Scientist: Let's start from the two sequences. The target is a pentapeptide repeat-containing protein, possibly just one domain of it: MEKAPLSIKFPLSEQKGADYSDIDRIHLRKIAETSKVISPQEFQSILKNHQKFLKLDGGGGQWQTMNINGIILGIYLSKQSIPGQAILNNLQLDNLTLTGKFLPYANLVGILAENCDWNKVNLNHSLITDAMCQGTSFMGASCIGTDFSRSDLRRCSFRDANLKYADFENCNLEDADFTGARLEHARFPGAILKNVTY
The starting binder is a nanobody, numbered straight along the chain: QVKLEESGGGLVQAGGSLRLSCAASGRTSRIYINGWFRQTPGKERELVAAILTSGGGTHYADSVKGRFTISRDNAKSTVYLQMNSLKPEDTAVYYCAATDRSAFLHYWGPGTQVTVSS

Structure prediction before any mutation:
């Protein structure tokens, strides 16, 4: 048995991409200008359909599962479409309660979700790329294999989150808090890591 | 926007070996999982082996453990399947697959036939 915990190190040097930062700001402003709000009732319907999607044979496809180093991963075999998957892309979600929700394998590309309480949410293997999530709390969340790439995550809390295999490529993580997070195999190329706590 | 092409299939005697290759081109930086699937007529595709592009591990179907090895050359965006001790029941069309973080198989190769004669 391995006797010592794995040691995870953030990159030693911060990548200074002023051009990246400006591009990210312009891109995220465009998202905010075009965001759509959905009702809590529409959201509950999406969640219900997502649960059907997650079942074996959901929506005319089937899941094949694998175990890689103790991480259970599902691969959905689509025949023609991906029916029932939660597609929340380009939505403003700050009017909704996602705390504790079970949303693995969801599409949250381009969302606006600033200063939200998403504690203990399960977003394993979800896409949260190109998102504006400044100040949102992911305390105790499960984000195994979650793709956060190119997102504004400034001042986010990831305290005690499971972030194994998560991708933070080109994220702004200034002032983010990773205290107690599980970061094995997480990626941070091009991320802004100024004042990160861990 | 990822294109996959398999090579290395063919006819082989039972007990023999083959090495399949799958070259990816296009926007390959978004690939999270590479996999090999196989399909026999009248049956659904089944996962044979998979590898995380991050280097975090591999997975094998029980039927191929100890005989097949998946590997990846990240610089070439090429995934390999080394198939040893082949059995007639390994006869199938083998497909290379690639997917993003959402674990949907978005890209498939056209497939390569492997035939194992007894």
């Amino acid at each position: 048995m391995e006797k010592a915990p794995l040691s995870i190190k953030f990159p030693l040097s911060e990548q200074k991409g002023a051009d990246y930062s400006d591009i990210d700001r312009i891109h995220l402003r465009k998202i905010a200008e075009t965001s759509k709000v959905i009702s809590p009732q529409e959201f509950q319907s999406i969640l219900k359909n997502h649960q059907k999607f997650l079942k074996l044979d959901g929506g005319g496809g089937q899941w094949q599962t694998m175990n890689i180093n103790g991480i259970i991963l599902g691969i959905y075999l689509s025949k023609q479409s991906i029916p029932g998957q939660a597609i929340l892309n380009n939505l403003q979600l700050d009017n909704l309660t996602l705390t504790g929700k079970f949303l693995p394998y969801a599409n949250l590309v381009g969302i606006l979700a600033e200063n939200c309480d998403w504690n203990k949410v399960n977003l394993n293997h979800s896409l949260i790329t190109d998102a504006m999530c400044q100040g949102t709390s992911f305390m105790g969340a499960s984000c195994i294999g979650t793709d956060f790439s190119r997102s504004d995550l400034r001042r986010c809390s990831f305290r005690d989150a499971n972030l194994k295999y998560a991708d933070f490529e080109n994220c702004n993580l200034e002032d983010a808090d990773f205290t107690g997070a599980r970061l094995e195999h997480a990626r941070f190329p091009g991320a802004i890591l100024k004042n990160v706590t861990y | 926007q990822v294109k996959l092409e398999e090579s290395g299939g063919g006819l082989v005697q039972a007990g023999g070996s083959l090495r399949l290759s799958c070259a990816a081109s296009g926007r390959t930086s978004r690939i999270y999982i590479n996999g090999w699937f196989r399909q026999t007529p009248g049956k659904e595709r089944e996962l044979v082996a998979a590898i995380l592009t991050s280097g975090g591990g591999t997975h094998y179907a029980d039927s191929v453990k100890g005989r097949f090895t998946i590997s990846r050359d990240n610089a070439k965006s090429t995934v390999y399947l080394q198939m040893n001790s082949l059995k007639p029941e390994d006869t199938a069309v083998y497909y290379c697959a690639a997917t993003d973080r959402s674990a949907f198989l978005h890209y498939w190769g056209p497939g390569t036939q492997v035939t194992v004669s007894s």
Which part of the target are we talking about?

Colleague: A patch built mostly on strand residues Trp63 to Tyr76, with Phe53 from a helix beside it. Loops add Tyr105, His125 to Leu127, Gly145 to Ser149, Tyr165 to Glu169, His185 and Arg187. So it offers greasy and aromatic surface next to a cluster of acids: Asp147, Asp167 and Glu169. Structures and verdicts alike are computed: every statement about binding rests on a predicted interface score, not a measurement. The starting binder has no pose the model trusts, so its contacts can't be read.

Scientist: First candidate: Tyr32His, in the binder's first variable loop, CDR1. I'm curious whether it leaves the target bound more firmly than the running best, which is the starting design.

Colleague: No, just as firmly, by prediction. The edit trades a phenol ring for a smaller, more polar one, but neither version has a dependable pose, so the contacts can't say why nothing changes. The starting design stays the running best.

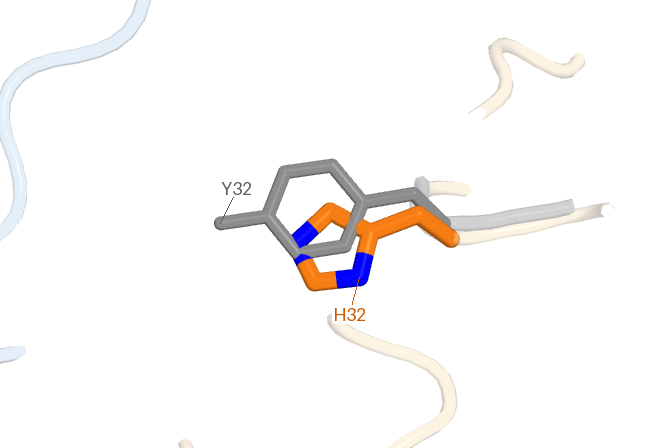
Close-up of Tyr32His, with the old side chain in gray and the new one in orange, the old binder laid onto the new pose; no target residue is close enough to be drawn. Here and below, any dashes link polar atoms that lie close in one sampled model; a bond that most other predictions lack is treated as absent in the text.

Scientist: Next, Leu52Tyr, in the second loop, CDR2. Does predicted binding to the target drop?

Colleague: Yes, it drops. A compact, greasy side chain becomes a larger ring with a hydroxyl. The extra bulk may be unwelcome, but that is only an inference, since the model settles on no reliable pose before or after. Leu52 stays.

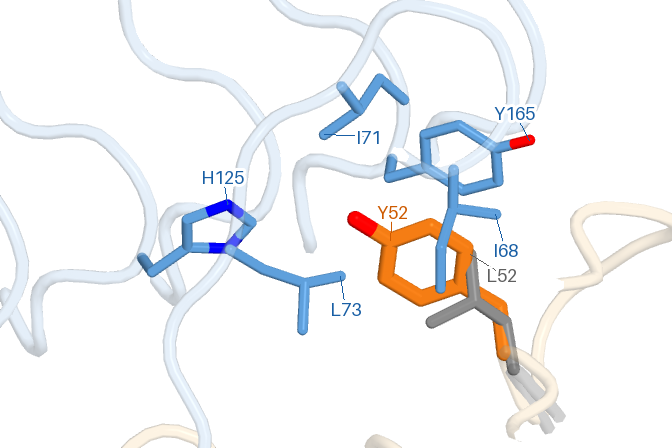
Close-up of Leu52Tyr, with target residues Ile68, Ile71, Leu73, His125 and Tyr165 drawn.

Scientist: Then Ser102Asn, in the third loop, CDR3. Is this candidate a weaker or stronger partner for the target?

Colleague: Apparently neither; the prediction puts it level with the running best. Asparagine is larger than serine, but both are polar and uncharged, which may be why little changes. There are no trustworthy contacts to check that against. The running best is unchanged.

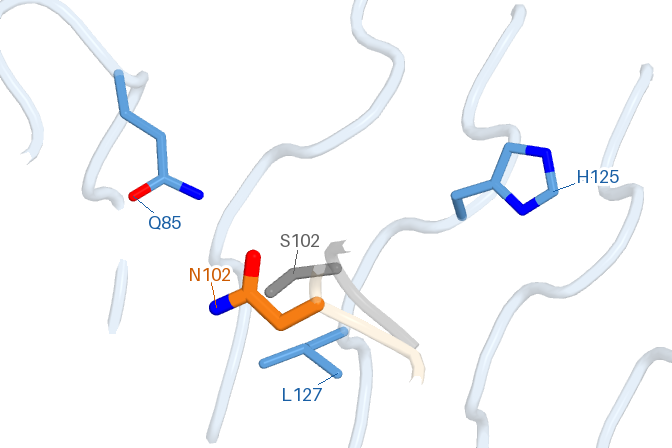
Close-up of Ser102Asn, with target residues Gln85, His125 and Leu127 drawn.

Scientist: Now three edits together: Gly56Leu/Gly57Ser in CDR2 and Arg101Tyr in CDR3. How does the set change binding to the target?

Colleague: It erodes binding, according to the prediction. Two glycines gain side chains, and a positive charge gives way to an aromatic ring. Any of the three could be at fault; nothing here separates them, and the interface is unresolved on both sides of the comparison. None is carried forward.

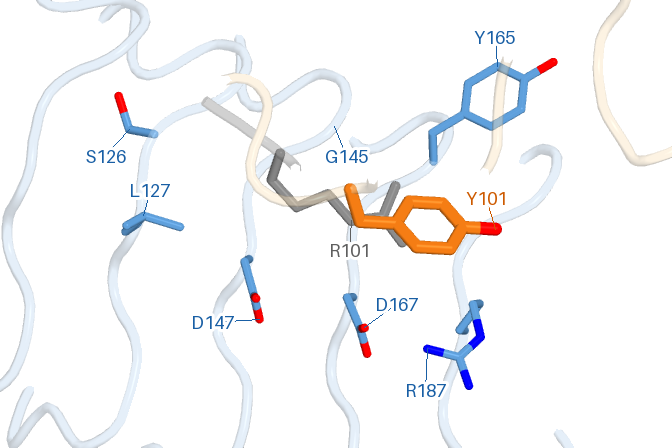
Close-up of Arg101Tyr, with target residues Ser126, Leu127, Gly145, Asp147, Tyr165, Asp167 and Arg187 drawn.

Scientist: Back to position 102 in CDR3, with Ser102Asp. Is the target now bound more firmly than by the running best?

Colleague: No, just as firmly, as far as the model can tell. This edit adds a negative charge where asparagine added only size and polarity, and neither moves the ranking. With no settled pose, the contacts don't explain it. Ser102 remains.

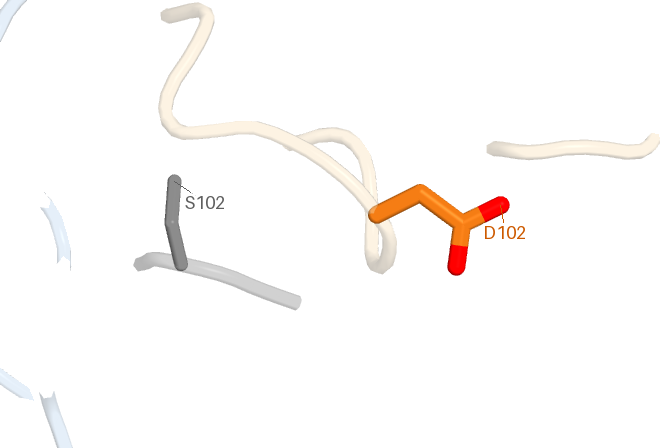
Close-up of Ser102Asp, the old binder laid onto the new pose; no target residue is close enough to be drawn.

Scientist: Arg101His is next, one position earlier in CDR3. Does predicted binding drop?

Colleague: Yes, it drops. Arginine is long and reliably positive; histidine is shorter and mostly uncharged at neutral pH. Whether that difference is the cause can't be read from the models, which give no firm contacts for either residue. Arg101 is kept.

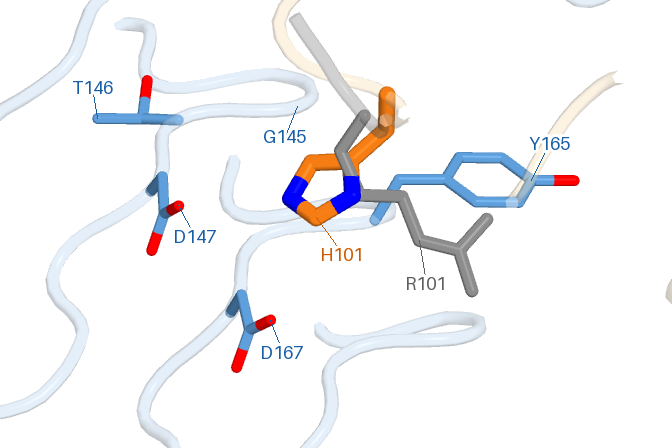
Close-up of Arg101His, the old binder laid onto the new pose, with target residues Gly145, Thr146, Asp147, Tyr165 and Asp167 drawn.

Scientist: Another set: Tyr32Pro in CDR1, Thr58Ser in CDR2 and Arg101Ile in CDR3. Weaker or stronger partner for the target?

Colleague: Weaker, it appears from the prediction. The set removes an aromatic ring and a positive charge, and puts a rigid proline into CDR1. The loss can't be pinned on any one of them, and again there is no believable pose to consult. All three are dropped.

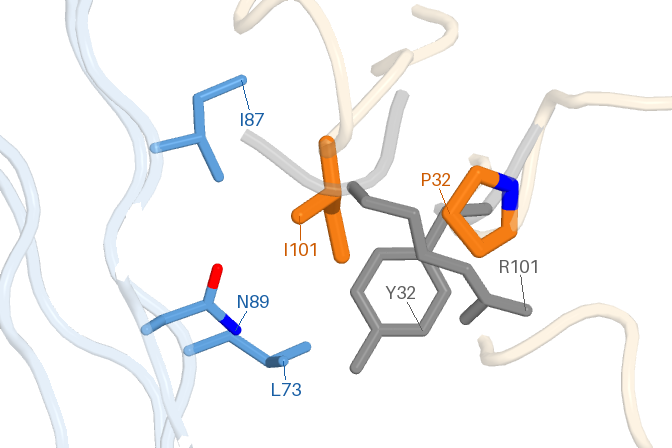
Close-up of Arg101Ile and Tyr32Pro, the old binder laid onto the new pose, with target residues Leu73, Ile87 and Asn89 drawn.

Scientist: Arg101Ser, then, on its own in CDR3. How does it change binding to the target?

Colleague: It leaves predicted binding as is. That is instructive: serine removes the charge and most of the length, yet costs nothing here, so losing the charge can't by itself account for the histidine result. The contacts remain undefined. The running best still has Arg101.

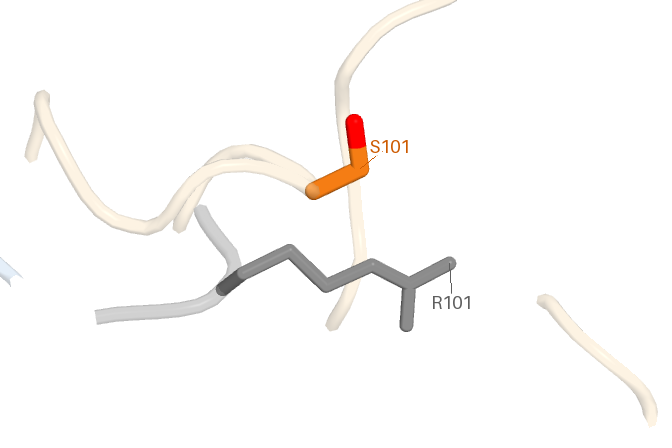
Close-up of Arg101Ser, the old binder laid onto the new pose; no target residue is close enough to be drawn.

Scientist: Further along CDR3 there is Leu105Met. Would it hold the target more firmly than the running best does?

Colleague: No, just as firmly, the model suggests. Leucine and methionine are both greasy and similar in size, so a level result is plausible. The pose is too uncertain to show what either one touches. Leu105 stays.

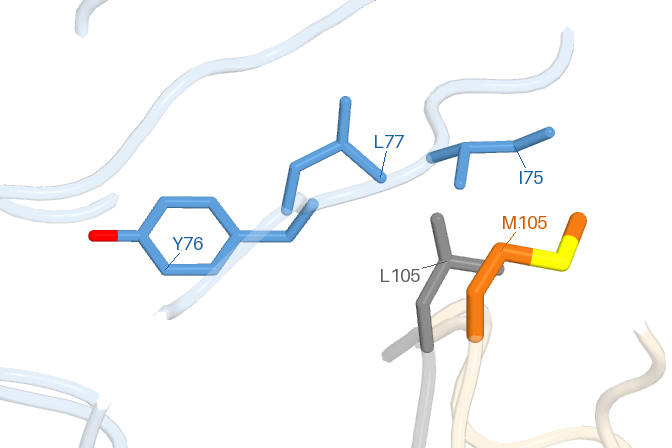
Close-up of Leu105Met, with target residues Ile75, Tyr76 and Leu77 drawn.

Scientist: Judge Ser54Asn, in CDR2: does binding to the target drop?

Colleague: No, it holds steady in the prediction. One polar, uncharged side chain replaces another, with some added size. No contact can be assigned with confidence to either, so the reason stays open. Ser54 is retained.

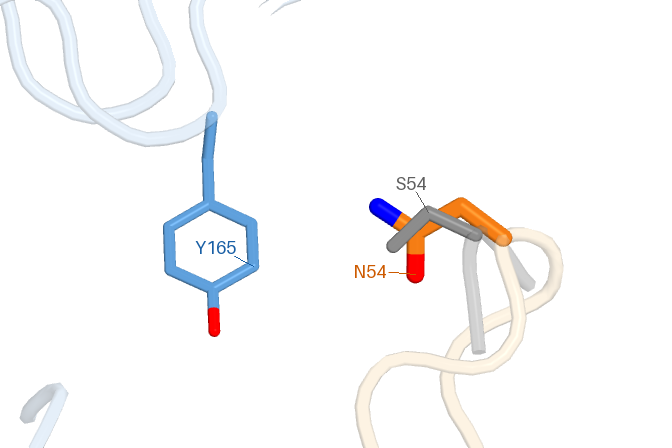
Close-up of Ser54Asn, with target residue Tyr165 drawn.

Scientist: Leu105 again, this time Leu105Trp. Is that a weaker or stronger partner?

Colleague: Apparently neither, on the model's ranking. Tryptophan is far bulkier than leucine but still largely greasy. With methionine also level, position 105 looks tolerant of greasy side chains of different sizes, though without a sound pose that is tentative. The running best doesn't change.

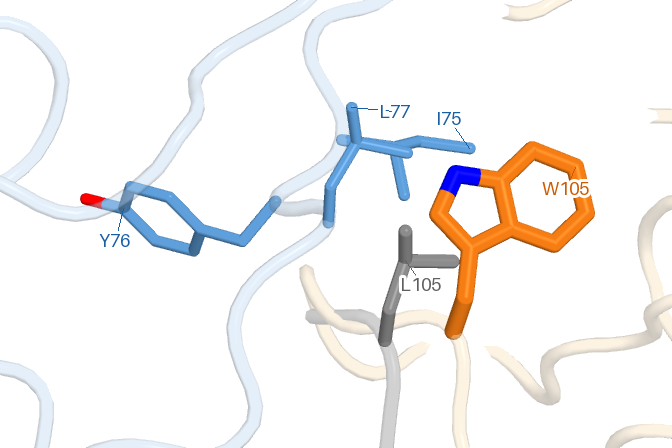
Close-up of Leu105Trp, with target residues Ile75, Tyr76 and Leu77 drawn.

Scientist: Three at once: Tyr32Arg in CDR1, Gly56Ala in CDR2 and Phe104Tyr in CDR3. What happens to binding?

Colleague: The prediction has it eroding. The set adds a positive charge at 32, a methyl group at 56 and a hydroxyl at 104. Each is a different kind of change, and no candidate tests them apart. The interface can't be read either, so all three are left behind.

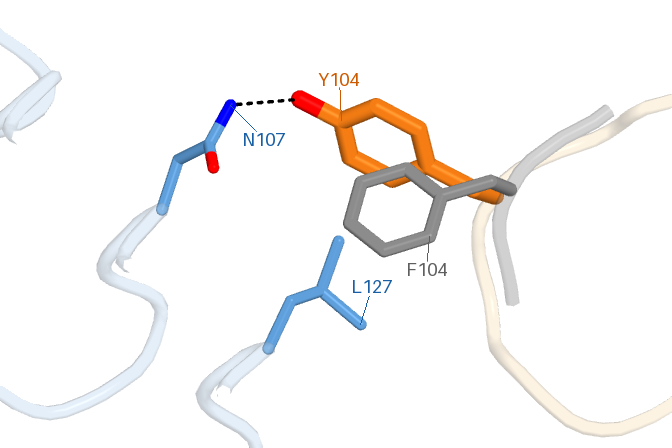
Close-up of Phe104Tyr, the old binder laid onto the new pose, with target residues Asn107 and Leu127 drawn.

Scientist: Position 102 once more: Ser102Gly. Does it leave the target bound more firmly than the running best?

Colleague: Yes, more firmly, by prediction. Before the edit there is no pose to trust; after it, Gly102 makes light contact with the target's His125, Ser126, Leu127 and Gly145. Glycine has no side chain, so the loop may be able to lie closer to the surface. That fits the earlier candidates, where the larger asparagine and aspartate brought no gain. Gly102 is carried forward.

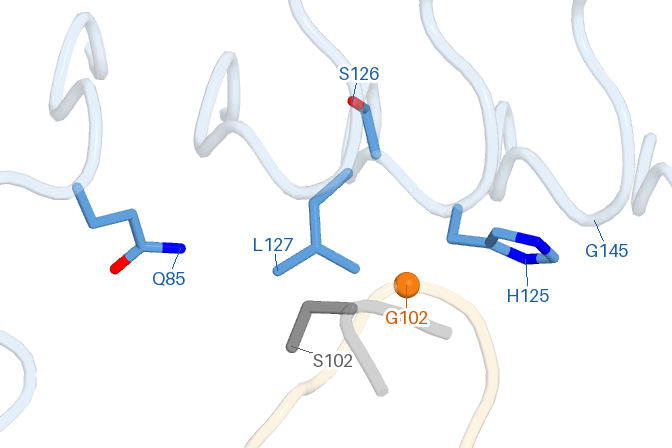
Close-up of Ser102Gly, with target residues Gln85, His125, Ser126, Leu127 and Gly145 drawn.

Scientist: On that new running best, take Arg30Thr in CDR1. Does binding to the target drop?

Colleague: Yes, it drops, the model says. Arg30 forms a salt bridge with the target's Asp147, though it also sits near the like-charged Arg150. Threonine is uncharged and can't form that bridge, which probably explains the loss; the model no longer gives a dependable pose at all. Arg30 is kept.

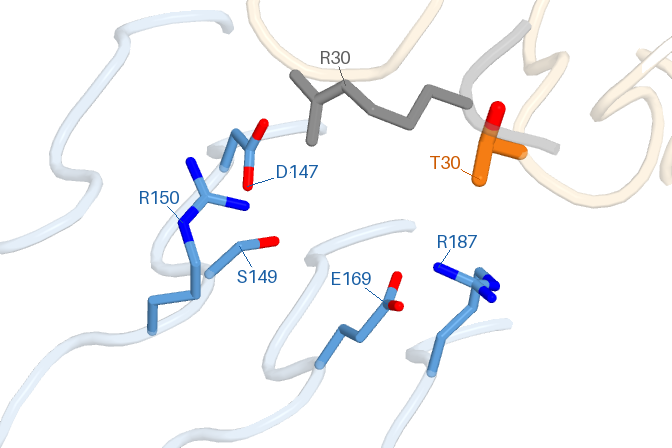
Close-up of Arg30Thr, with target residues Asp147, Ser149, Arg150, Glu169 and Arg187 drawn.

Scientist: Gly55Asp, in CDR2. Weaker or stronger?

Colleague: Stronger, it appears from the prediction. Gly55 has no steady contact with the target. Asp55 hydrogen-bonds to Asn69 and Tyr165 and rests against Tyr165 and His185. An acid that can hydrogen-bond to polar neighbors is a likely reason. There are trade-offs: Leu52 now meets Leu73, while Tyr32 loses Tyr165 and Phe104 loses Phe53. Asp55 joins Gly102 in the running best.

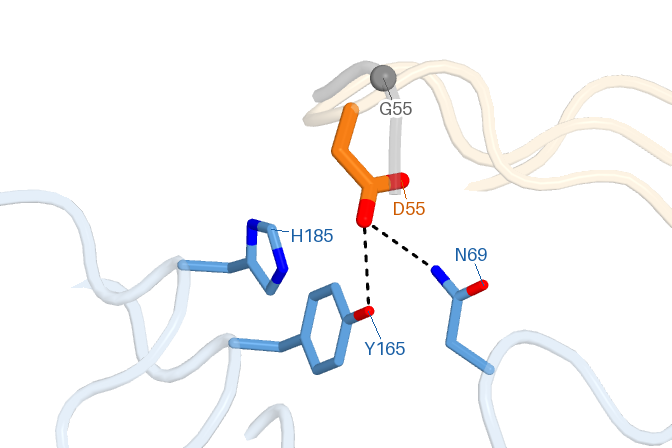
Close-up of Gly55Asp, with target residues Asn69, Tyr165 and His185 drawn.

Scientist: Beside it in CDR2, Ser54Ala. How does this edit change binding to the target?

Colleague: It boosts predicted binding. Ser54 only grazes Tyr165, whereas Ala54 sits snugly against both Tyr165 and His185. A small, apolar side chain probably suits those rings better than a polar one, which also fits asparagine's failure to help earlier. Elsewhere, Tyr32 regains Tyr165, but Arg101 gives up a hydrogen bond to the backbone of Gly145. Ala54 is carried forward.

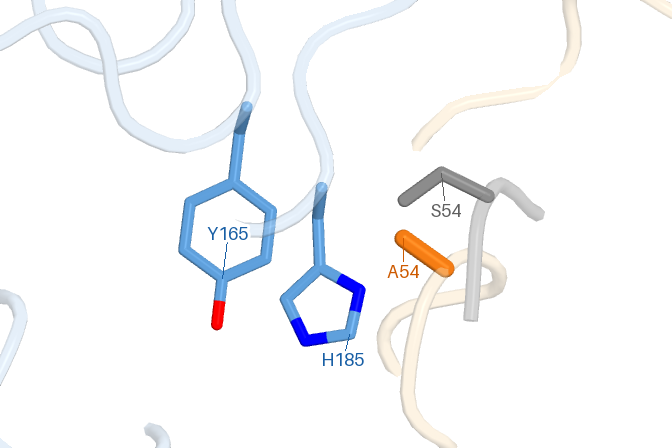
Close-up of Ser54Ala, with target residues Tyr165 and His185 drawn.

Scientist: With those three edits in place, consider Tyr32Leu in CDR1. Is the target held more firmly than by the running best?

Colleague: No, less firmly, by prediction. The direct contact survives: leucine still lies against Tyr165, as tyrosine did. The difference may lie with the neighbors, because Leu47 loses Gln64 and Asp55 loses its packing on Tyr165. Yet Arg101 gains a hydrogen bond to the backbone of His185, so the picture is mixed. Tyr32 stays.

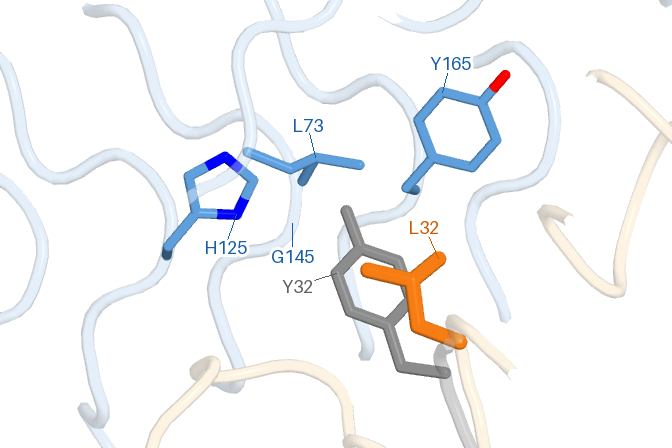
Close-up of Tyr32Leu, with target residues Leu73, His125, Gly145 and Tyr165 drawn.

Scientist: Now Arg30Lys/Tyr32Leu in CDR1 with His106Pro in CDR3. Does binding to the target drop?

Colleague: No, it climbs, in the model's ranking. Lys30 keeps the salt bridges with Asp147, Asp167 and Glu169 and adds a hydrogen bond to Ser149, with Arg187 still an unfavorable like charge nearby. Leu32 stays against Tyr165. His106 has no steady contact, while Pro106 touches Ile75. Since Leu32 alone ranks lower, the gain seems to need Lys30, Pro106 or both, but no candidate separates them. All three are carried forward.

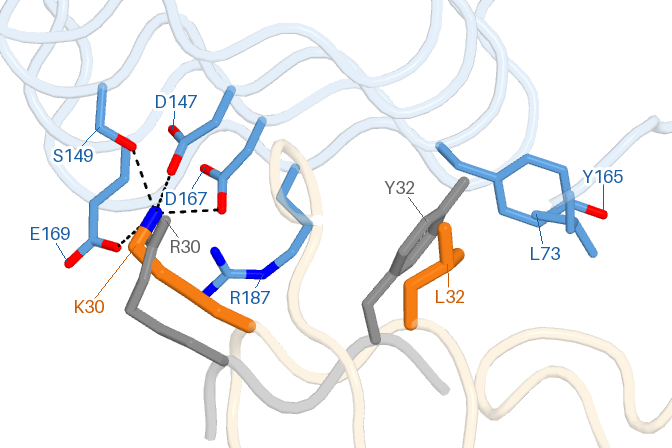
Close-up of Arg30Lys and Tyr32Leu, with target residues Leu73, Asp147, Ser149, Tyr165, Asp167, Glu169 and Arg187 drawn.

Scientist: So where does the running best end up?

Colleague: This last candidate is the overall best, predicted to be far better than the start and with a confident modelled interface. It carries Arg30Lys, Tyr32Leu, Ser54Ala, Gly55Asp, Ser102Gly and His106Pro: QVKLEESGGGLVQAGGSLRLSCAASGRTSKILINGWFRQTPGKERELVAAILTADGGTHYADSVKGRFTISRDNAKSTVYLQMNSLKPEDTAVYYCAATDRGAFLPYWGPGTQVTVSS

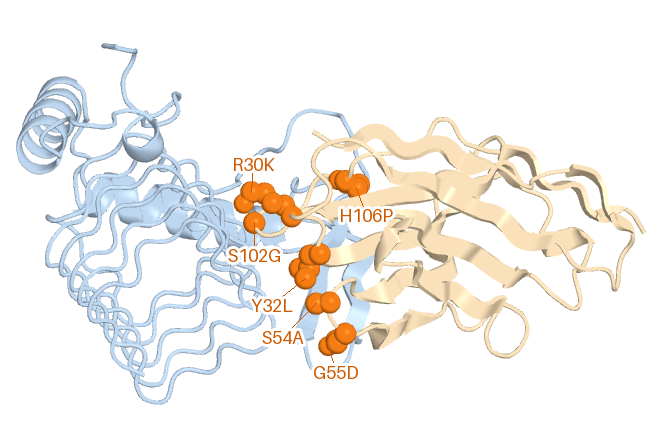
The whole final complex, target in pale blue and binder in pale orange, with the side chains that differ from the start as orange spheres.

Scientist: What does this target want from a binder, then?

Colleague: The predictions favor matching each loop to its own part of the patch. In CDR1, position 30 wants a positive charge facing Asp147, Asp167 and Glu169. Arginine and lysine both supply it; uncharged threonine is a change to avoid. Position 32 lies against Tyr165, but its best residue is unsettled: leucine ranks lower alone and higher alongside Lys30 and Pro106.

In CDR2, the predictions favor a small, apolar alanine at 54 and an aspartate at 55, where it reaches Asn69 and Tyr165. Leu52 sits among Ile68, Leu73 and Tyr165, and is better not enlarged to tyrosine.

In CDR3, glycine is favored at 102, where its backbone hydrogen-bonds with that of Gly145; asparagine and aspartate bring nothing. Phe104 fills an aromatic and greasy pocket formed by Phe53, Trp63, Tyr76, Ile82, Gln85 and Tyr105. Tyrosine there was tried only within a losing set, so keeping phenylalanine is the cautious choice. Position 105 accepts leucine, methionine or tryptophan. Pro106 reaches Ile75, though its share of the gain is unknown.

Arg101 is the puzzle. In the final model it hydrogen-bonds to the backbones of Tyr165 and His185, yet serine ranked level and histidine lower, both judged before any reliable pose existed. Keeping arginine is reasonable, not proven necessary.

Finally, framework residues Phe37, Leu47 and Trp108 add greasy contact along Gln64, Met66, Ile75 and Leu77. They were never varied, so their importance is inferred from contacts alone.